# Refining a minibinder against D,D-heptose 1,7-bisphosphate phosphatase

The starting design is a 91-residue minibinder that lays its β-strands and loops against D,D-heptose 1,7-bisphosphate phosphatase from Alphaproteobacteria.

Target sequence: MPETQPRRYALLDRDGTINLDTGYLADPAGFELLPGALAGLKRLVAAGFGLVVVTNQSGIARGLIRPEALEAIHERMCQLLAPHGIRFDAIEICPHGPEEGCDCRKPSPGMVRRAAARLGFDPTRAVVFGDKPSDMGLARAVGAMAVLIGDEAAAGASEPAPDLWAPDLDAAARLVIDGTPPA

Starting binder: QKEPEIESIGYYEFEDKDGKRKWLKLIVYRKDGKYYAPVMVYDNKSDSDDNKDHVKQLEDDSKEGLFKKLDEWLEEKFGVKYKDLKLLRKR

Folding the sequences together gives this model.
């Protein structure tokens, strides 16, 4: 008899959710954690969530970001977070441009399906955190909860609509974790 | 490393010198006593992962100098100034 539920996963957008979105970030020195990102990630880990980054990086296809620069950016991200007990079980990247017809560019589910197959999690029990409508669409495509990092205006304009929204990842993580009714 | 101090995230629309509608996201933040502004200009209203038109990274020791550089760049690329942008929302 299984004694525990399979681990739930947080499926995290990178730009605009974890780090400041500077558009085609190509220099590791420009990687800046957003306010609330560290605290939010710590809450998710403390609550037992596994962590997966799912990120569209069309800058690769556009020739604006070299693949090795992206690797260096993700190494810096991991170096900033590891002292706080935060490790990503996967970093899934879509390097394609929007018109290439790939299966992985959000809202298409390919990055999540790959991570789920490799890590053995159920996407319908996962939570997508992201700041864009494509993240909400990804959540809908895989049956995950959709949480928008943004404001009321962004939530109201998002199609598909989020299930929840919050101004930063800390607030968003609290809503997801503390939303359980009292015993 | 300390988190940057975000002063504003603004979302704007404007019409460029060729009559084309554009959307702009401006982030103003401070780190280590300097001001920084990533500027992202889009060809569509959708808050998409695709930065279609132009991206600029501005920095200056002062907020006034930062906005002067913003005006210079906006005028060069689009024929507008910051005051010509229509604020849609700010967070």
């Amino acid at each position: 008899m299984p004694e525990t539920q399979p681990r739930r996963y947080a499926l995290l957008d990178r730009d605009g959710t974890i780090n400041l979105d500077t558009g085609y970030l190509a220099d590791p020195a420009g990687f800046e954690l957003l306010p609330g990102a560290l605290a939010g990630l710590k809450r998710l880990v403390a609550a037992g969530f596994g962590l997966v980054v799912v990120t569209n990086q069309s800058g690769i296809a556009r020739g604006l970001i070299r693949p090795e620069a992206l690797e260096a950016i993700h190494e810096r991200m991991c170096q900033l977070l590891a002292p706080h007990g935060i490790r990503f079980d996967a970093i899934e990247i879509c390097p394609h441009g929007p018109e290439e017809g790939c299966d992985c560019r959000k809202p298409s589910p390919g990055m999540v399906r790959r991570a789920a197959a490799r890590l053995g999690f159920d996407p319908t029990r996962a939570v997508v955190f992201g700041d864009k409508p494509s993240d909400m669409g990804l959540a809908r495509a895989v049956g995950a909860m959709a949480v928008l990092i943004g404001d009321e205006a962004a939530a109201g304009a998002s199609e598909p609509a989020p299930d929840l929204w919050a101004p930063d990842l800390d607030a968003a993580a609290r809503l997801v974790i503390d939303g359980t009714p009292p015993a | 490393q300390k988190e940057p101090e975000i002063e504003s995230i603004g979302y704007y629309e404007f019409e460029d010198k060729d009559g084309k509608r554009k959307w702009l996201k401006l982030i103003v933040y401070r780190k280590d006593g300097k001001y920084y502004a990533p500027v992202m200009v889009y060809d569509n209203k959708s808050d998409s992962d695709d930065n279609k038109d132009h991206v600029k990274q501005l920095e200056d020791d002062s907020k006034e100098g930062l906005f002067k550089k913003l005006d210079e760049w906006l005028e060069e690329k689009f024929g507008v100034k910051y005051k010509d942008l229509k604020l849609l929302r700010k967070r």

Binder strand residues I27, Y29, P38, M40, V55 and Q57 cover the target's L20–Y24 loop, while the binder's N-terminal segment lies beside target E32 and P35. Salt bridges join binder K31, D50 and R89 to target E32, R105 and D151, respectively.

All structures and binding outcomes here are computed, with no affinity measurements behind them. Each mutant is built from the current lead and compared with it, and changes always refer to the binder.

## 1. E3R and N51R

Both changes put arginine in a loop. E3 rests against target P35, and N51 grazes target R62.

Predicted affinity falls sharply, and the starting design remains the lead. The mutant cannot be placed reliably on the target. Repulsion between the new R51 and target R62 is possible, but there are no dependable contacts to judge by.

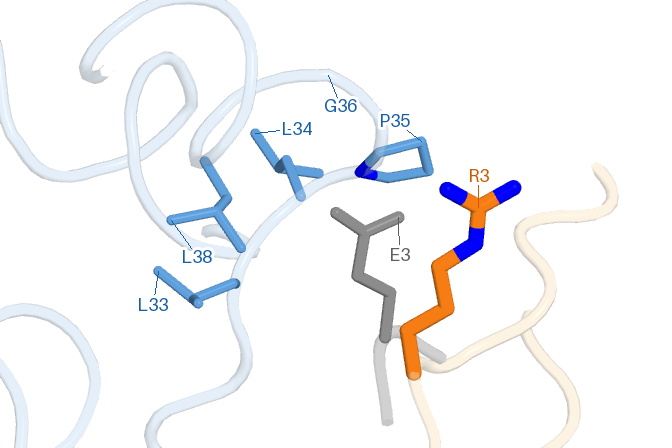
E3R beside target L33, L34, P35, G36 and L38, with the old side chain gray, the new one orange and target residues blue. In every panel, a dashed line is a polar contact in that particular model; the text follows the consensus of the predictions, so the two can differ.

## 2. K52R and R89M

Loop residue K52 only brushes target Y24 and R62. R89, on the fifth strand, pairs with target D151.

The pair is expected to reduce affinity and is dropped. R52 meets target G23 and Y24 and forms a salt bridge with D21, but sits near the target's positive K132. Neutral M89 cannot keep the D151 bridge, and binder R91 loses its hydrogen bond to the target's P167 backbone. These costs may outweigh the new bridge.

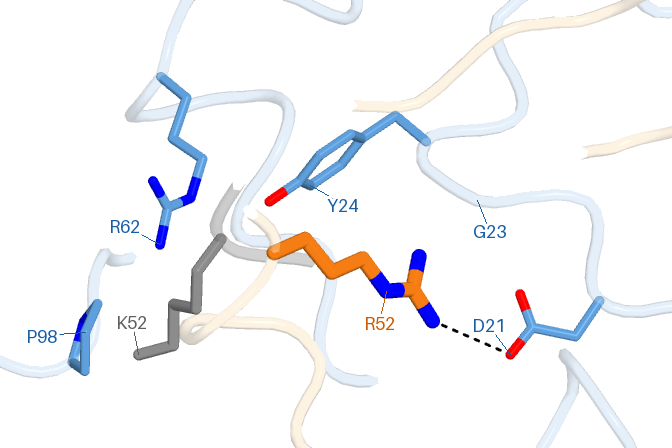
K52R with target D21, G23, Y24, R62 and P98.

## 3. Y29M and D47F

Y29, on the second strand, leans on target L20. Loop residue D47 lies just within reach of target K132.

The modelled interface deteriorates severely, so neither change is kept. No trustworthy binding arrangement emerges, leaving it unclear whether removing the tyrosine ring or putting a hydrophobic group in the loop is responsible.

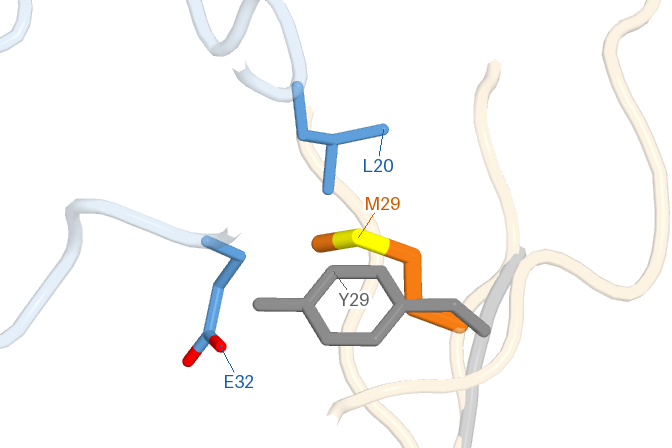
Y29M near target L20 and E32, with the mutant laid onto the earlier design's pose.

## 4. D50F and V55H

Loop residue D50 hydrogen-bonds to target S58, touches P98 and pairs with R105. V55, on the fourth strand, covers target G23 and Y24.

Predicted affinity is lower, and the lead stands. F50 moves to target G23 and Y24, while H55 hydrogen-bonds to the target's T22 backbone. Binder D49 picks up target S58 and R62, but perhaps cannot make up for the lost R105 bridge.

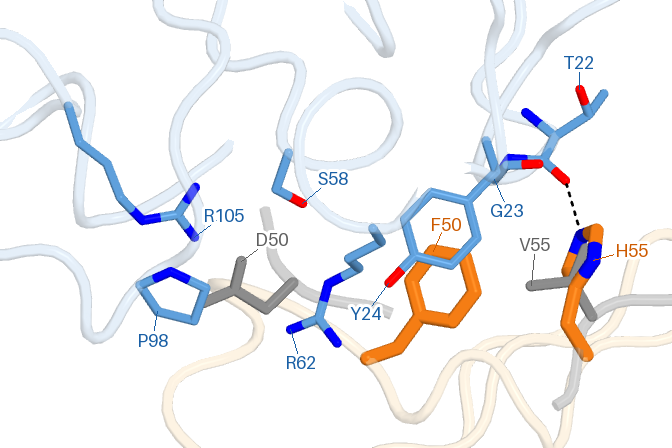
D50F and V55H among target T22, G23, Y24, S58, R62, P98 and R105.

## 5. P4L and K22R

P4, in the N-terminal loop, touches target E32. K22, on the second strand, has no consistent contact with the target.

Predicted affinity increases greatly, and this mutant becomes the lead. L4 reaches target L20 and P35 as well as E32, while R22 stays clear of the target. Elsewhere, binder R89 settles against target A153. Leucine filling out a nonpolar patch is the likeliest explanation, although the two changes are not tested apart.

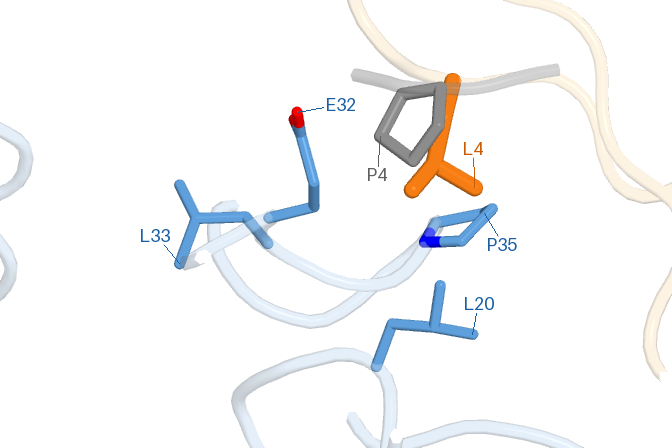
P4L with target L20, E32, L33 and P35.

## 6. D50V and Q57T

In the new lead, D50 engages target S58, R62, P98 and R105. Q57, on the fourth strand, hydrogen-bonds to the target's T22 backbone.

These changes are expected to reduce affinity substantially and are discarded. V50 contacts target Y24 instead, the shorter T57 hardly reaches T22, and binder D49 loses its salt bridge to target K132. Removing polar anchors at both positions probably explains the decline.

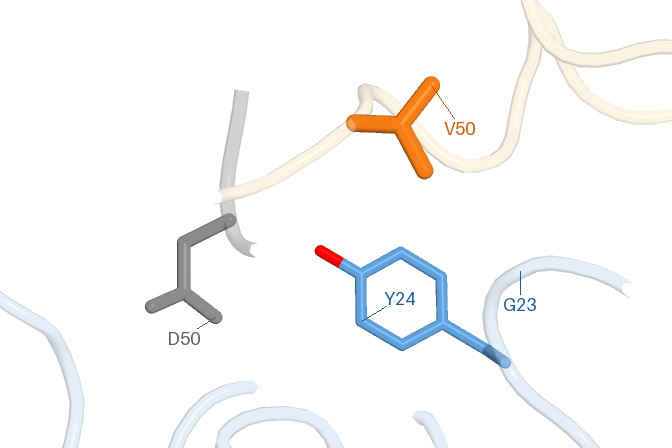
D50V near target G23 and Y24, with the old binder laid onto the new pose.

## 7. Y29F and K31M

Both positions lie on the second strand. Y29 contacts target L20, and K31 forms a salt bridge with target E32.

Predicted affinity is much lower, so the lead is retained. F29 and M31 touch the same partners as before, but methionine has no charge to offer E32. The missing bridge is the visible loss, though the tyrosine hydroxyl could also matter.

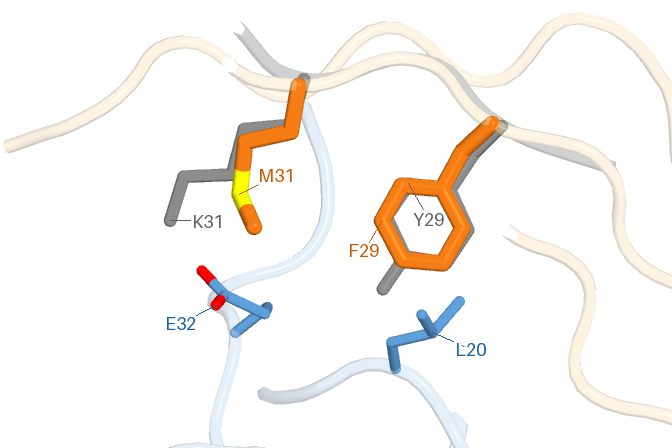
Y29F and K31M with target L20 and E32.

## 8. K52P

In the current lead, loop residue K52 lies against target G23 and Y24.

The modelled interface improves, and K52P is carried forward. Proline keeps those contacts, and its backbone now hydrogen-bonds to target Y24 and R62. Binder K25 gains salt bridges to target D21 and D131, while D49 loses its bridge to target K132. Proline restricts backbone motion and may hold the loop in a shape suited to this surface.

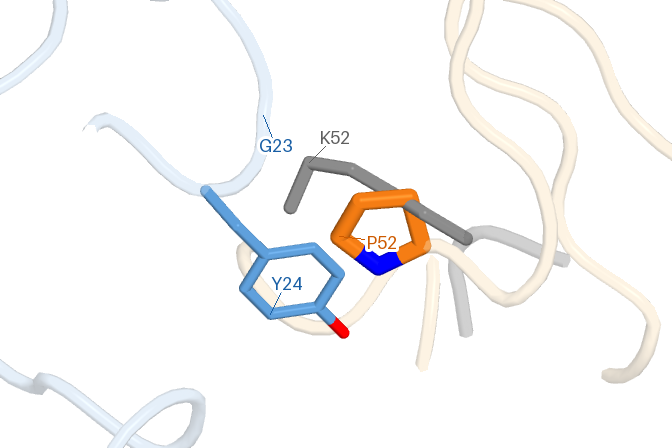
K52P against target G23 and Y24.

## 9. Y29L and P52L

Leucine replaces both Y29, which meets target L20, and P52, which fits against target G23 and Y24.

Predicted affinity decreases steeply, and the mutant is set aside. Both leucines keep those nonpolar contacts, but the backbone hydrogen bonds at position 52 disappear, as do binder K25's salt bridges. A looser loop would fit this result, although the loss of Y29 may contribute too.

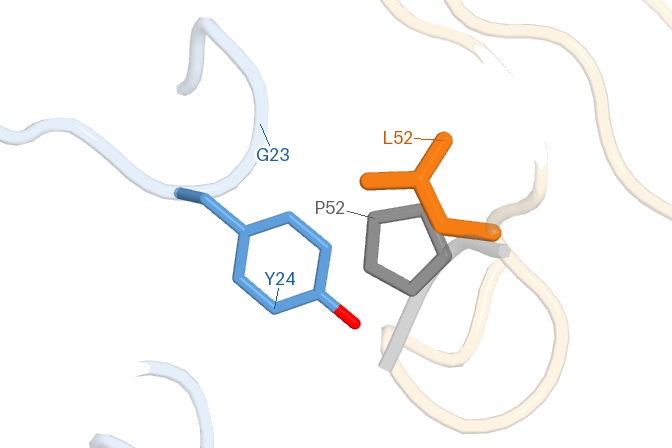
P52L beside target G23 and Y24.

## 10. S48E

S48 is a loop residue with no lasting target contact.

Predicted affinity is essentially unchanged, and the lead keeps serine. E48 finds no regular partner either, which probably explains why the added charge makes so little difference.

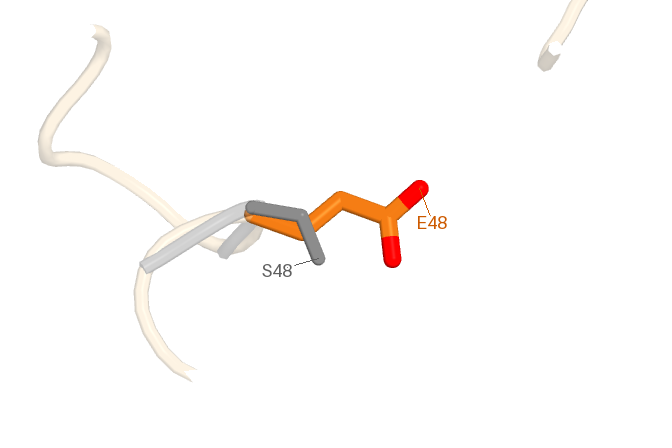
S48E, with no target residue close enough to be drawn.

## 11. D50E

D50 now hydrogen-bonds to target N56, touches K132 and pairs with R105. Glutamate lengthens the side chain by one carbon.

The modelled interface holds about level, so aspartate stays. E50 preserves these interactions and adds a hydrogen bond to target S134, while binder K25 loses its salt bridges. Together with the phenylalanine and valine mutants, this suggests that negative charge matters more here than exact length.

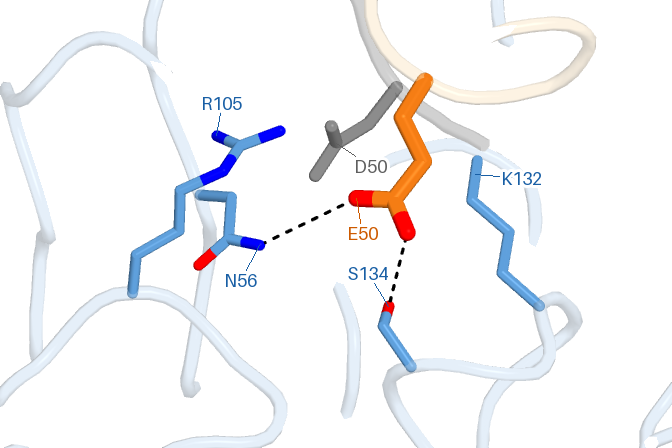
D50E with target N56, R105, K132 and S134.

## 12. Q57F and R89K

Q57 supplies the hydrogen bond to the target's T22 backbone, and R89 lies along target helix residues A153 and A154.

A large drop in predicted affinity rules out this pair. Neither F57 nor K89 holds on to the target, and binder L4, I6 and K25 also lose contacts. Phenylalanine cannot replace glutamine's hydrogen bond, but the disruption is widespread and either change could drive it.

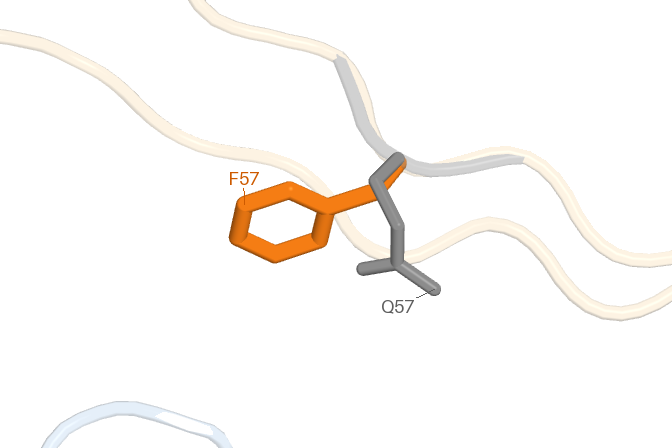
Q57F, with the old binder laid onto the new pose and no target residue near enough to be drawn.

## 13. P38Y and N51Y

P38, on the third strand, touches target T22. Loop residue N51 hydrogen-bonds to target Y24, S58 and R62 and rests on P98.

Predicted affinity decreases, and the lead is unchanged. Y38 extends to target L20, while Y51 spreads across target G23, Y24, S58, G59, R62 and I65 and hydrogen-bonds to the target's Q57. However, asparagine's side-chain network is gone, along with the bond from binder P52 to target Y24. The extra bulk may displace a loop that already fits well.

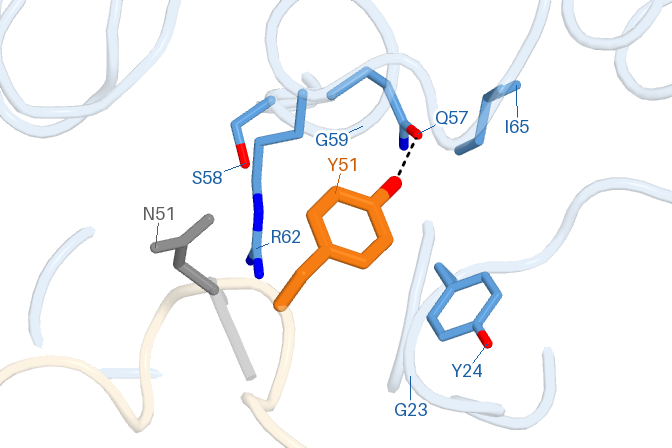
N51Y among target G23, Y24, Q57, S58, G59, R62 and I65.

## 14. I6T

I6, on the first strand, sits against target P35.

Threonine is expected to reduce affinity and is not adopted. T6 still touches P35, but it is smaller and more polar, so it probably covers the proline ring less well. Farther away, binder N51 loses its hydrogen bond to target S58, and binder R91 shifts from target D151 to G16 and D131.

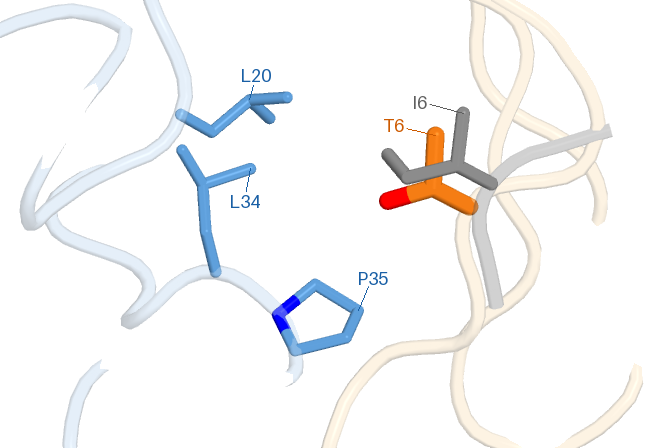
I6T near target L20, L34 and P35.

## 15. P52E and R89W

P52 contacts target G23 and Y24 and bonds through its backbone to Y24 and R62. R89 rests on target A153 and A154.

The modelled interface deteriorates markedly, and the lead stays. W89 still meets both alanines, but E52 only skims target Y24 and R62. Neighboring binder residues D49 and N51 lose hydrogen bonds to target S134 and S58, respectively. This again suggests that proline organizes the loop, though tryptophan may share the blame.

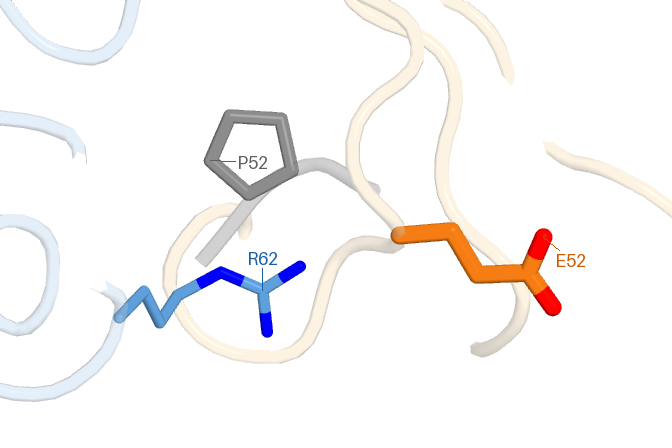
P52E near target R62, with the old binder laid onto the new pose.

## What this target wants from a binder

The best design is mutant 8, carrying P4L, K22R and K52P. Its predicted affinity is much higher than that of the starting design, and its interface is modelled with confidence.

Final binder: QKELEIESIGYYEFEDKDGKRRWLKLIVYRKDGKYYAPVMVYDNKSDSDDNPDHVKQLEDDSKEGLFKKLDEWLEEKFGVKYKDLKLLRKR

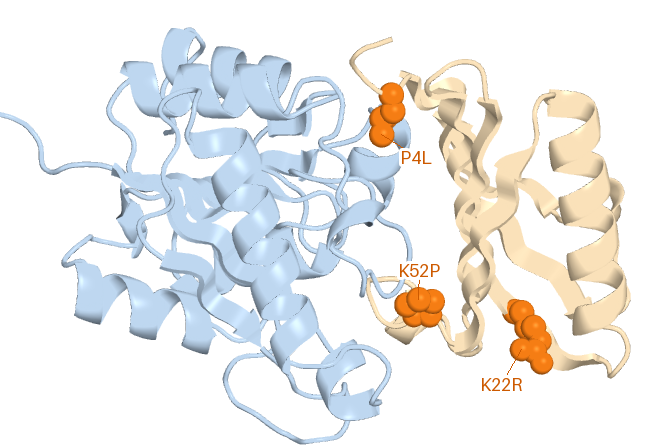
The whole final complex, with the target pale blue, the binder pale orange and the side chains that differ from the start as orange spheres.

The predictions favor nonpolar cover for target L20 and P35, supplied by binder L4, I6, I27 and Y29. Making position 6 smaller and polar lowers predicted affinity. Along the target's D21–Y24 stretch, they favor keeping binder P38, M40 and V55, with Q57 bonding to the target backbone.

In the binder's contact loop, the preferred pattern is an acid at 50 for target R105, a compact hydrogen-bonding asparagine at 51, and proline at 52. A positive K31 complements target E32, and R89 lies against the target's A153 and A154. Binder K25's salt bridges look less essential, since D50E loses them at no clear predicted cost.

The predictions argue against hydrophobic residues at 50, bulky ones at 51, and replacing Y29, K31, P52, Q57 or R89, although each of these warnings comes from paired changes. Extra contacts do not guarantee a better modelled interface when they displace well-placed polar ones.